The target is a CENP-V/GFA domain-containing protein from Sordariomycetes.

Target sequence: MSATTEIKRWGKADLDAFLGSLPKEVDTSTQYPGSCLCGGVRFYLAGEPLKKVFCYCDHCRKNSGGTGQQAENITIDDPKGYKTVYTIPGDTVTLFPKEKYFCSQCACTLIVMPLMLERKLAFVPTGLMNHGLDYFKPDFEYFADKRPAFLAPIPGAGSYKVQAGEHVPLDDTSVPSSE

Starting minibinder: GPEPLEFKSEEEMKKFPKRLAKIVLKRHPGEMEEIIDSFLYVKQEKLPEILEKFGVTKEEVEQ

The two are predicted to dock like this:
């Protein structure tokens, strides 16, 4: 049981009102609130992420340090209007642009949404979720061929590299890594 | 592998993957993980494979 009974950046009344506004069929027994550093932009994940990952790619290193969730059902609450967008241009790895949301007040990187997927997918840095690093152990390590030497593989997580535009097991030698 | 797609302009080439993703998202709403795996790191030379995988024609995307 968590030592904390109160969400740091949400008061109980605010959380209760939000939970009451969700469609009746949404399972609120699993709830994962979060926020930027200053608390001005708030998030709620209703239910489970699609995937829990640690990604070693250049974008993820800079945006989150590696941890993240791939999720469809993120609600953003921005009552002060701090949510600001930077469009990440495509590069040699992700050819097409993504929108990176950040807080204009505290500069915290928030959510990254691939534009190609009609903003239906969010990459959510795990550290934004309250106690997220305790609850969201990665099941996947992506770009694990770029894992720095001082880090060990995460126990129980699969290690993957990208070959030919797909995630393949790190030890797969059937396709050249340069493709 | 499949022949690369040919486009009338660089503008049409750049628009094609997003138009394709929009069609795929609409037709395959329960397949988000597979859609992510196909599109997140997509390169232009892989577009014919994606068309075949999701049963979409080049002409449908270009309409």

Every structure and binding outcome here is computed, and none has been measured.

## Step 1: I36A

I36A leaves the binder far stronger in the predictions. The starting design has no reliable placement on the target, whereas the variant docks with A36, in its second helix, grazing the target's Q70, L117 and L121. Alanine adds little contact, so the likely benefit is that removing a branched side chain lets the helix settle. I36A is carried forward.

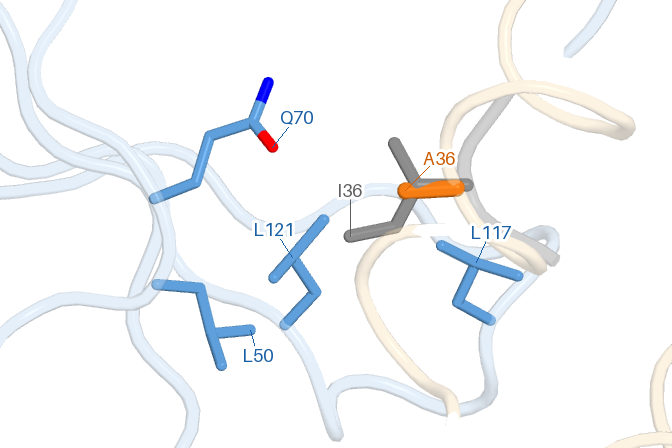
I36A near the target's L50, Q70, L117 and L121, with the old side chain gray, the new one orange and target residues blue. Dashes in these pictures mark polar contacts in a single prediction; the text goes by what most predictions agree on, which may be fewer bonds.

## Step 2: K18F+D37F

Following K18F+D37F, the modelled complex is much less stable and has no dependable pose. In the best design so far, K18 in the first helix brushes the target's L115 and M116, and D37 forms a salt bridge with the target's K51. Phenylalanine cannot supply that negative charge, a plausible cause, though K18F may contribute. Both mutations are dropped.

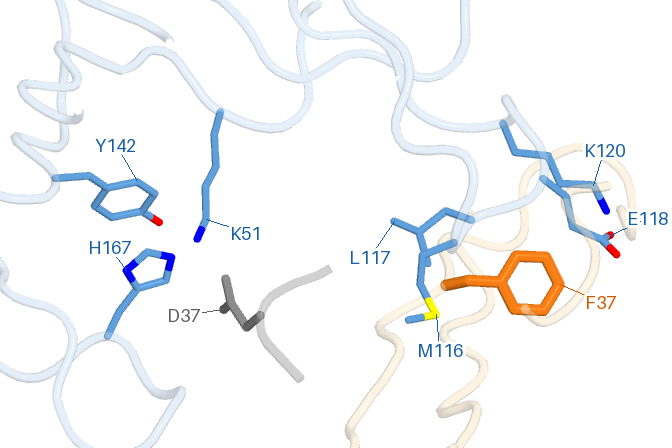
D37F, overlaid on the earlier pose, near the target's K51, M116 and L117.

## Step 3: V42I+K46M

Introducing V42I+K46M is predicted to lower binding sharply, leaving the docking uncertain. The binder's loop residue V42 had rested on the target's F96, while K46, in the third helix, lay against the target's A164 and paired with E166. Methionine offers no polar tip for that spot, and isoleucine may crowd F96, but the effects cannot be separated. Neither is kept.

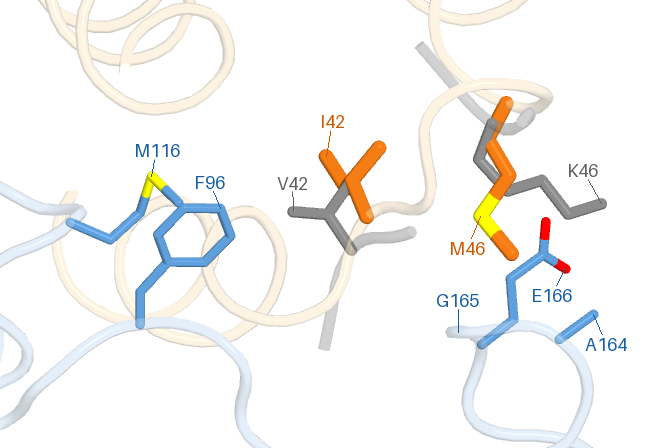
V42I+K46M, overlaid on the earlier pose, with the target's F96, A164, G165 and E166.

## Step 4: F39I+Y41I

Adding F39I+Y41I should make binding far weaker, and no convincing pose remains. The binder's F39, in the second helix, had packed against the target's M116, and its loop residue Y41 against V93, F143, V162, G165 and H167. Isoleucine is hydrophobic too, but probably lacks the reach and flat face to replace one or both rings. The pair is discarded.

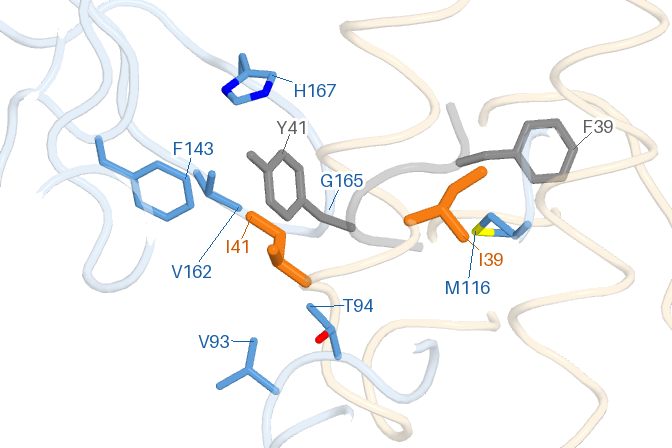
F39I+Y41I with the target's V93, M116, F143, V162 and H167.

## Step 5: P17V+A36D

It seems from the modelling that P17V+A36D is very unfavorable to binding, with no settled placement. P17, in the binder's first helix, had touched the target's F96. Aspartate at 36 would bring a charge beside the target's L117 and L121, where shedding water is likely costly, although valine may share the blame. The design with I36A alone stands.

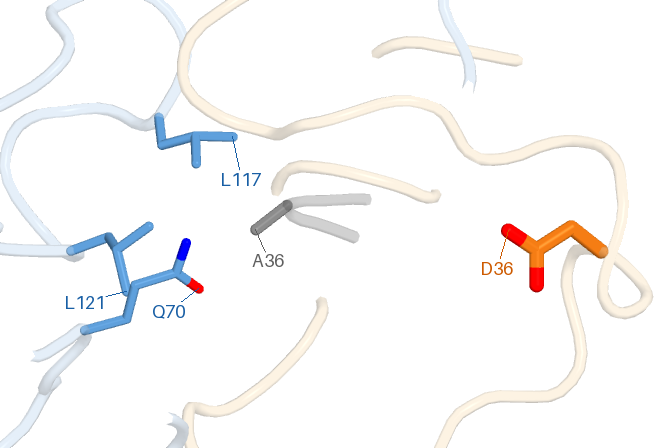
A36D, overlaid on the earlier pose, near the target's Q70, L117 and L121.

## Step 6: K22D+V42W

Carrying K22D+V42W, the binder forms a weaker predicted interaction than the best design so far. In the first helix, K22 lay against the target's E118, and D22 now puts a like charge close to it. W42 keeps valine's contact with the target's F96 and also reaches L95. Repulsion may outweigh that extra packing, or tryptophan may itself fit poorly. Both are set aside.

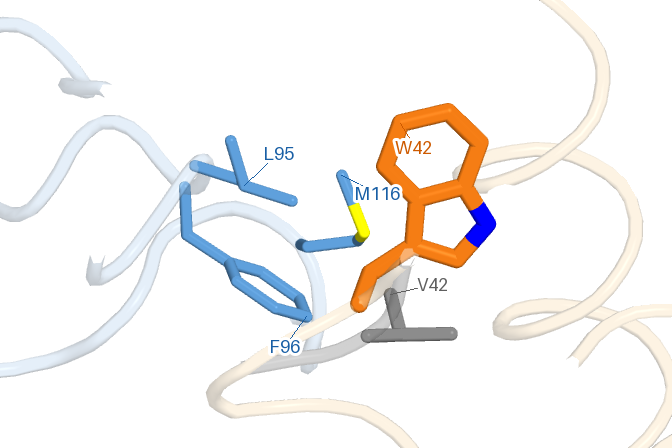
V42W beside the target's L95, F96 and M116.

## Step 7: K22H+M32R

K22H+M32R leaves a much weaker binder in the model, without a trustworthy pose. M32, in the second helix, had nestled among the target's L50, E72, K120 and L121. Arginine would put a positive charge next to those leucines and K120, which seems a poor match despite E72. Histidine also replaces the lysine facing the target's E118, so the cause is unresolved. Neither stays.

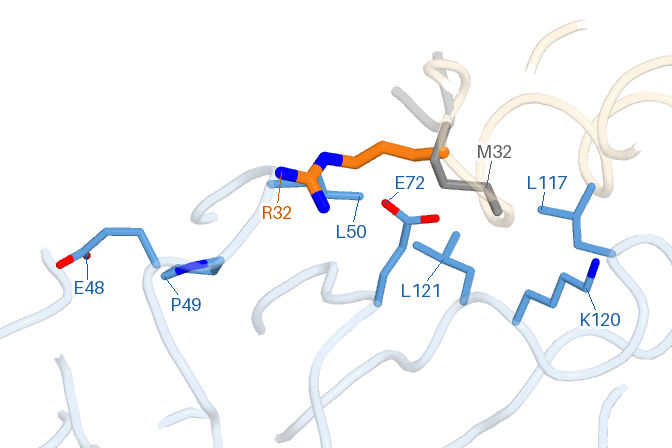
M32R, overlaid on the earlier pose, among the target's L50, E72, K120 and L121.

## Step 8: M13F+E33K

Following M13F+E33K, the complex is predicted to be more stable. M13, in the first helix, had no consistent contact, but F13 packs against the target's L95, and the binder's K14 now meets F96. In the second helix, K33 lies against the target's K51 just as E33 did, despite the charge reversal. Added hydrophobic packing is a reasonable explanation, though neither mutation is tested alone. Both join I36A in the best design so far.

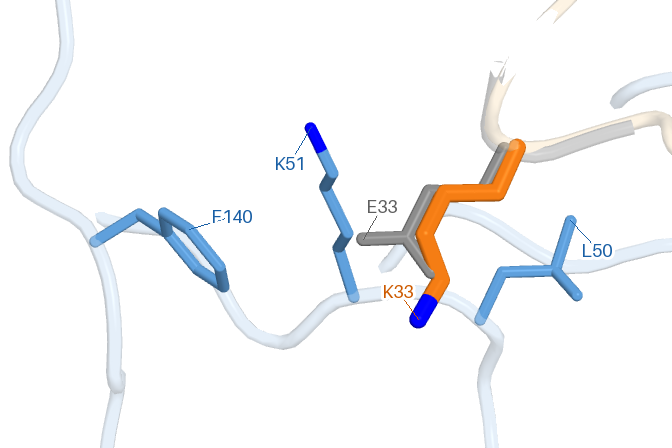
E33K near the target's L50, K51 and F140.

## Step 9: K46F

Introducing K46F is expected to lower binding greatly, and the pose becomes unreliable. The binder's K46 had packed along the target's A164 and E166 and made a salt bridge to the latter. This mutation comes alone, so the loss belongs to it. A bulky nonpolar ring probably suits this polar spot badly, as methionine may have in step 3. Lysine is retained.

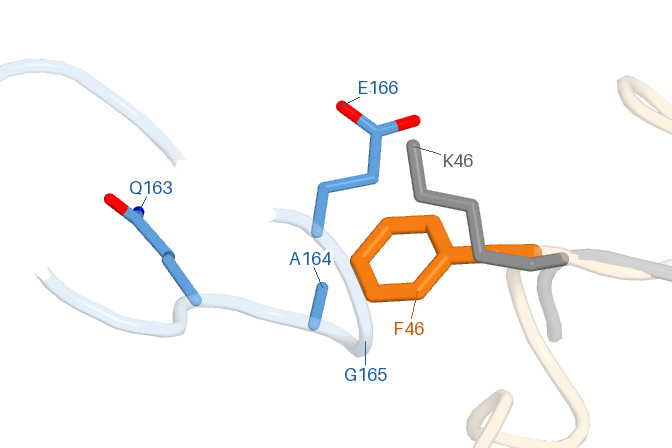
K46F, overlaid on the earlier pose, beside the target's A164, G165 and E166.

## Step 10: E10R+P17A+K18E

Adding E10R+P17A+K18E should make binding tighter. All three are in the first helix. R10 skims the target's D91, T92 and L95, where E10 had no lasting contact. A17 keeps proline's contact with the target's F96, and E18 touches both F96 and M116, where K18 reached only F96. The binder's K14 also gains a hydrogen bond to the backbone of the target's L95.

Removing proline may regularize the helix, and arginine should suit the acidic D91 better than glutamate, but the credit cannot be divided. All three are carried forward.

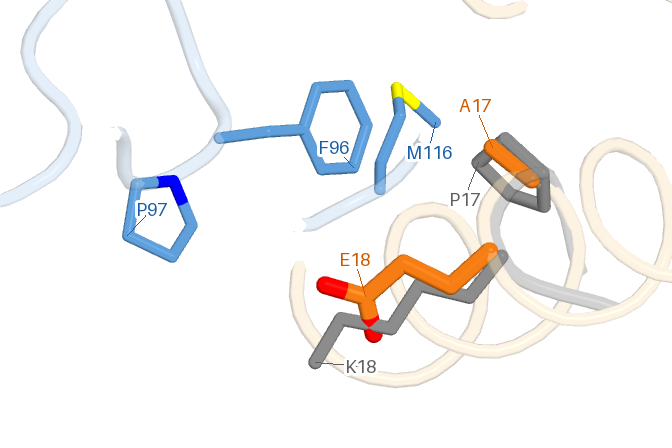
P17A+K18E against the target's F96, P97 and M116.

## Step 11: I35N+F39Y+Y41E

It seems that I35N+F39Y+Y41E is highly unfavorable to predicted binding, leaving no clear pose. Each mutation adds polarity at a largely nonpolar contact: I35, in the second helix, had grazed the target's L117, F39 had covered M116, and Y41 had sat against V93, F143 and their neighbors. Trading that last ring for a charge looks especially costly, but this is unproven. None is kept.

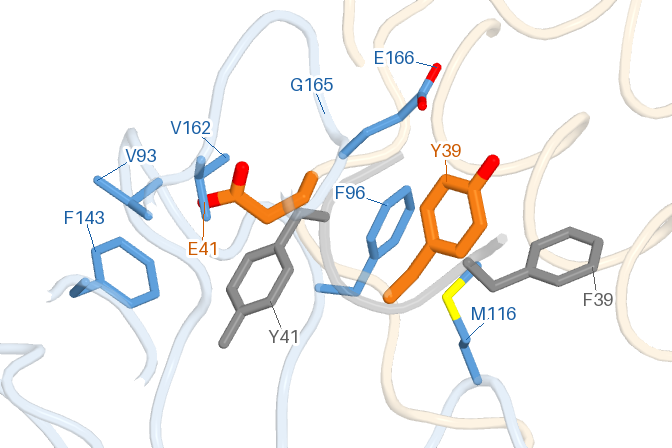
F39Y+Y41E, overlaid on the earlier pose, with the target's V93, M116, F143 and V162.

## Step 12: E18M+Y41F+K43Y

Carrying E18M+Y41F+K43Y, the binder forms a modelled interaction weaker than that of the best design so far. M18 preserves glutamate's contacts with the target's F96 and M116. F41 still meets the target's F143 and H167 and adds T94, but loses V93, V162 and G165. In the same loop, K43's hydrogen bond to the backbone of the target's T92 gives way to Y43 packing on L95, A164 and G165.

Nearby, the binder's V42 gains the target's M116, and K46 shifts from A164 to G165. The lost hydrogen bond and rearranged loop contacts may explain the decline. All three are dropped.

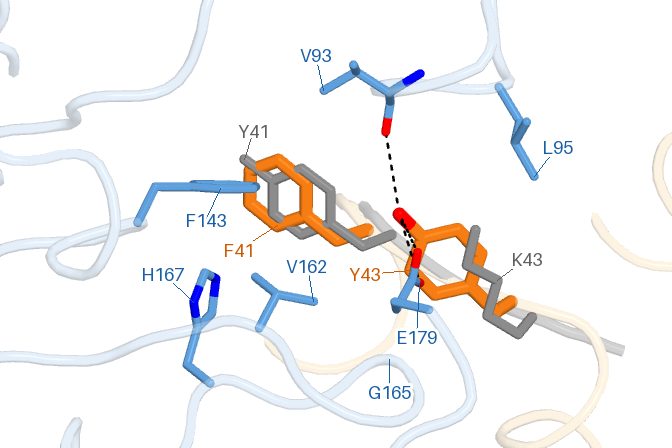
Y41F+K43Y with the target's V93, L95, F143, V162, G165 and H167.

## Step 13: R10Y+E49I

R10Y+E49I leaves the binder weaker by prediction. Y10 packs on the target's L95, which R10 only skimmed, and I49, in the third helix, removes a like charge near the target's E166 without making a steady contact. Both sound helpful, yet the binder's F13 loses the target's F96, K14 loses its hydrogen bond to L95, and E18 loses M116. The first helix may have been nudged out of place. Neither mutation is adopted.

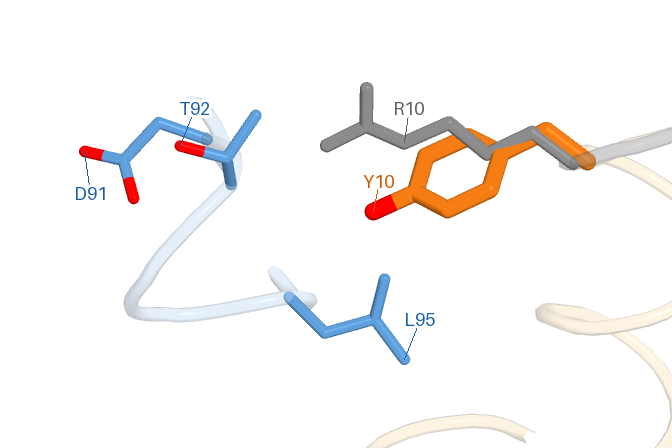
R10Y near the target's D91, T92 and L95.

## Step 14: M32K+F39Y

Following M32K+F39Y, the computed complex is far less stable, with no credible docking. Lysine brings a charge to where the binder's M32 met the target's L50 and L121, and tyrosine adds a hydroxyl to the ring that lay on the target's M116. This echoes steps 7 and 11, but neither position is ever changed alone, so either could be responsible. Both are rejected.

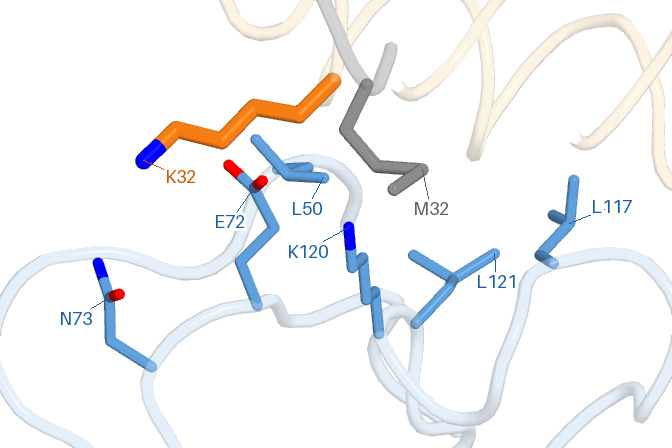
M32K, overlaid on the earlier pose, among the target's L50, E72, K120 and L121.

## Step 15: A21F

Introducing A21F is predicted to lower binding substantially. A21, in the first helix, touches the target's M116, and F21 extends this to L117 and E118. The binder's K22 gains the target's E118 and L40 gains L117, but L25 moves from L117 and E118 to K120, and F13 loses F96. The ring probably wedges into a space sized for alanine and disturbs the fit around it. Alanine stays.

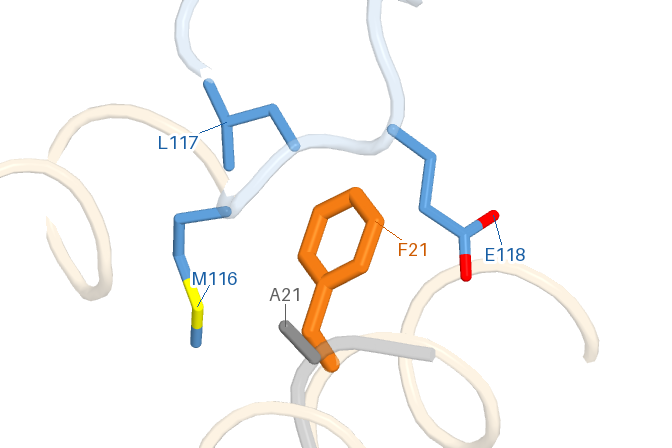
A21F against the target's M116, L117 and E118.

## Step 16: A17S+K46R

Adding A17S+K46R should make binding about the same. S17 touches the target's F96 as alanine did. R46 keeps the salt bridge to the target's E166 and exchanges packing on A164 for packing and a backbone hydrogen bond at G165, while the binder's Y41 picks up T94. Both swaps roughly conserve size or charge, which likely explains the tolerance. With no clear gain, they are not carried forward.

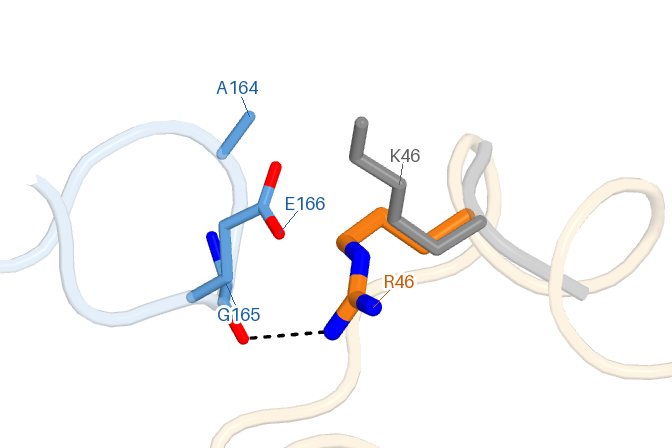
K46R beside the target's A164, G165 and E166.

## Step 17: Y41F+K46S

It seems that Y41F+K46S is inconsequential for predicted binding. F41 holds all of tyrosine's contacts and adds the target's T94, suggesting that the ring matters more than the hydroxyl. S46 gives up the salt bridge to the target's E166 but hydrogen bonds to the backbone of A164, so a positive charge is apparently not essential here. The target's M116 gains contact with the binder's V42 and loses E18. The best design so far is unchanged.

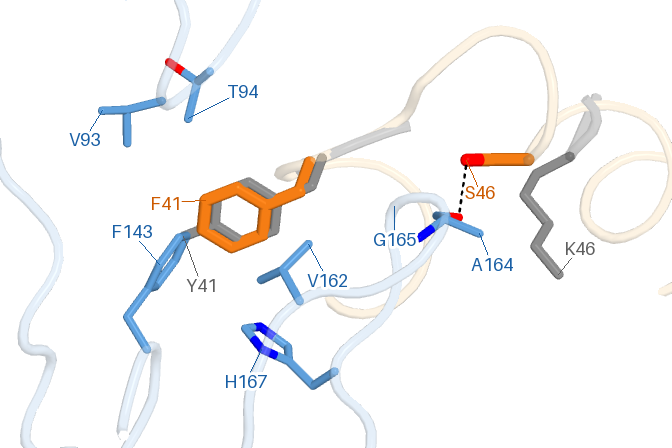
Y41F+K46S with the target's V93, F143, V162, A164 and H167.

## What the predictions favor

The best design overall comes from step 10 and carries E10R+M13F+P17A+K18E+E33K+I36A. It has a confidently modelled interface and is predicted to bind far better than the start.

Final sequence: GPEPLEFKSREEFKKFAERLAKIVLKRHPGEMKEIADSFLYVKQEKLPEILEKFGVTKEEVEQ

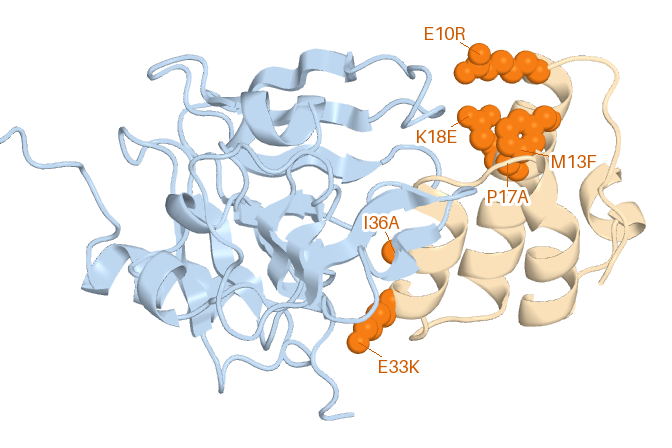
The whole final complex, with the target pale blue, the binder pale orange and side chains that differ from the start as orange spheres.

The predictions favor close packing over the target's L95, F96, M116, L117 and L121. The binder supplies it with F13, L25, M32, F39, L40 and V42, helped by the side chains of K14 and E18. Between these it needs small residues: alanine at 21 and 36, and alanine or serine at 17. An aromatic ring at binder position 41, tyrosine or phenylalanine, suits the patch around the target's V93, F143, V162 and H167.

Polar contacts complete the interface. The binder's D37 pairs with the target's K51, and K14 and K43 hydrogen bond to the backbone of L95 and T92. Binder position 46 favors a polar side chain that can engage the target's A164 to E166, whether lysine, arginine or serine.

The clearest things to avoid are bulk at binder positions 21 and 36 and a nonpolar ring at 46. On the less certain evidence of combined mutations, the predictions also disfavor charges at 32, 36 and 41, an acid facing the target's E118, and replacing the binder's D37, F39 or K43.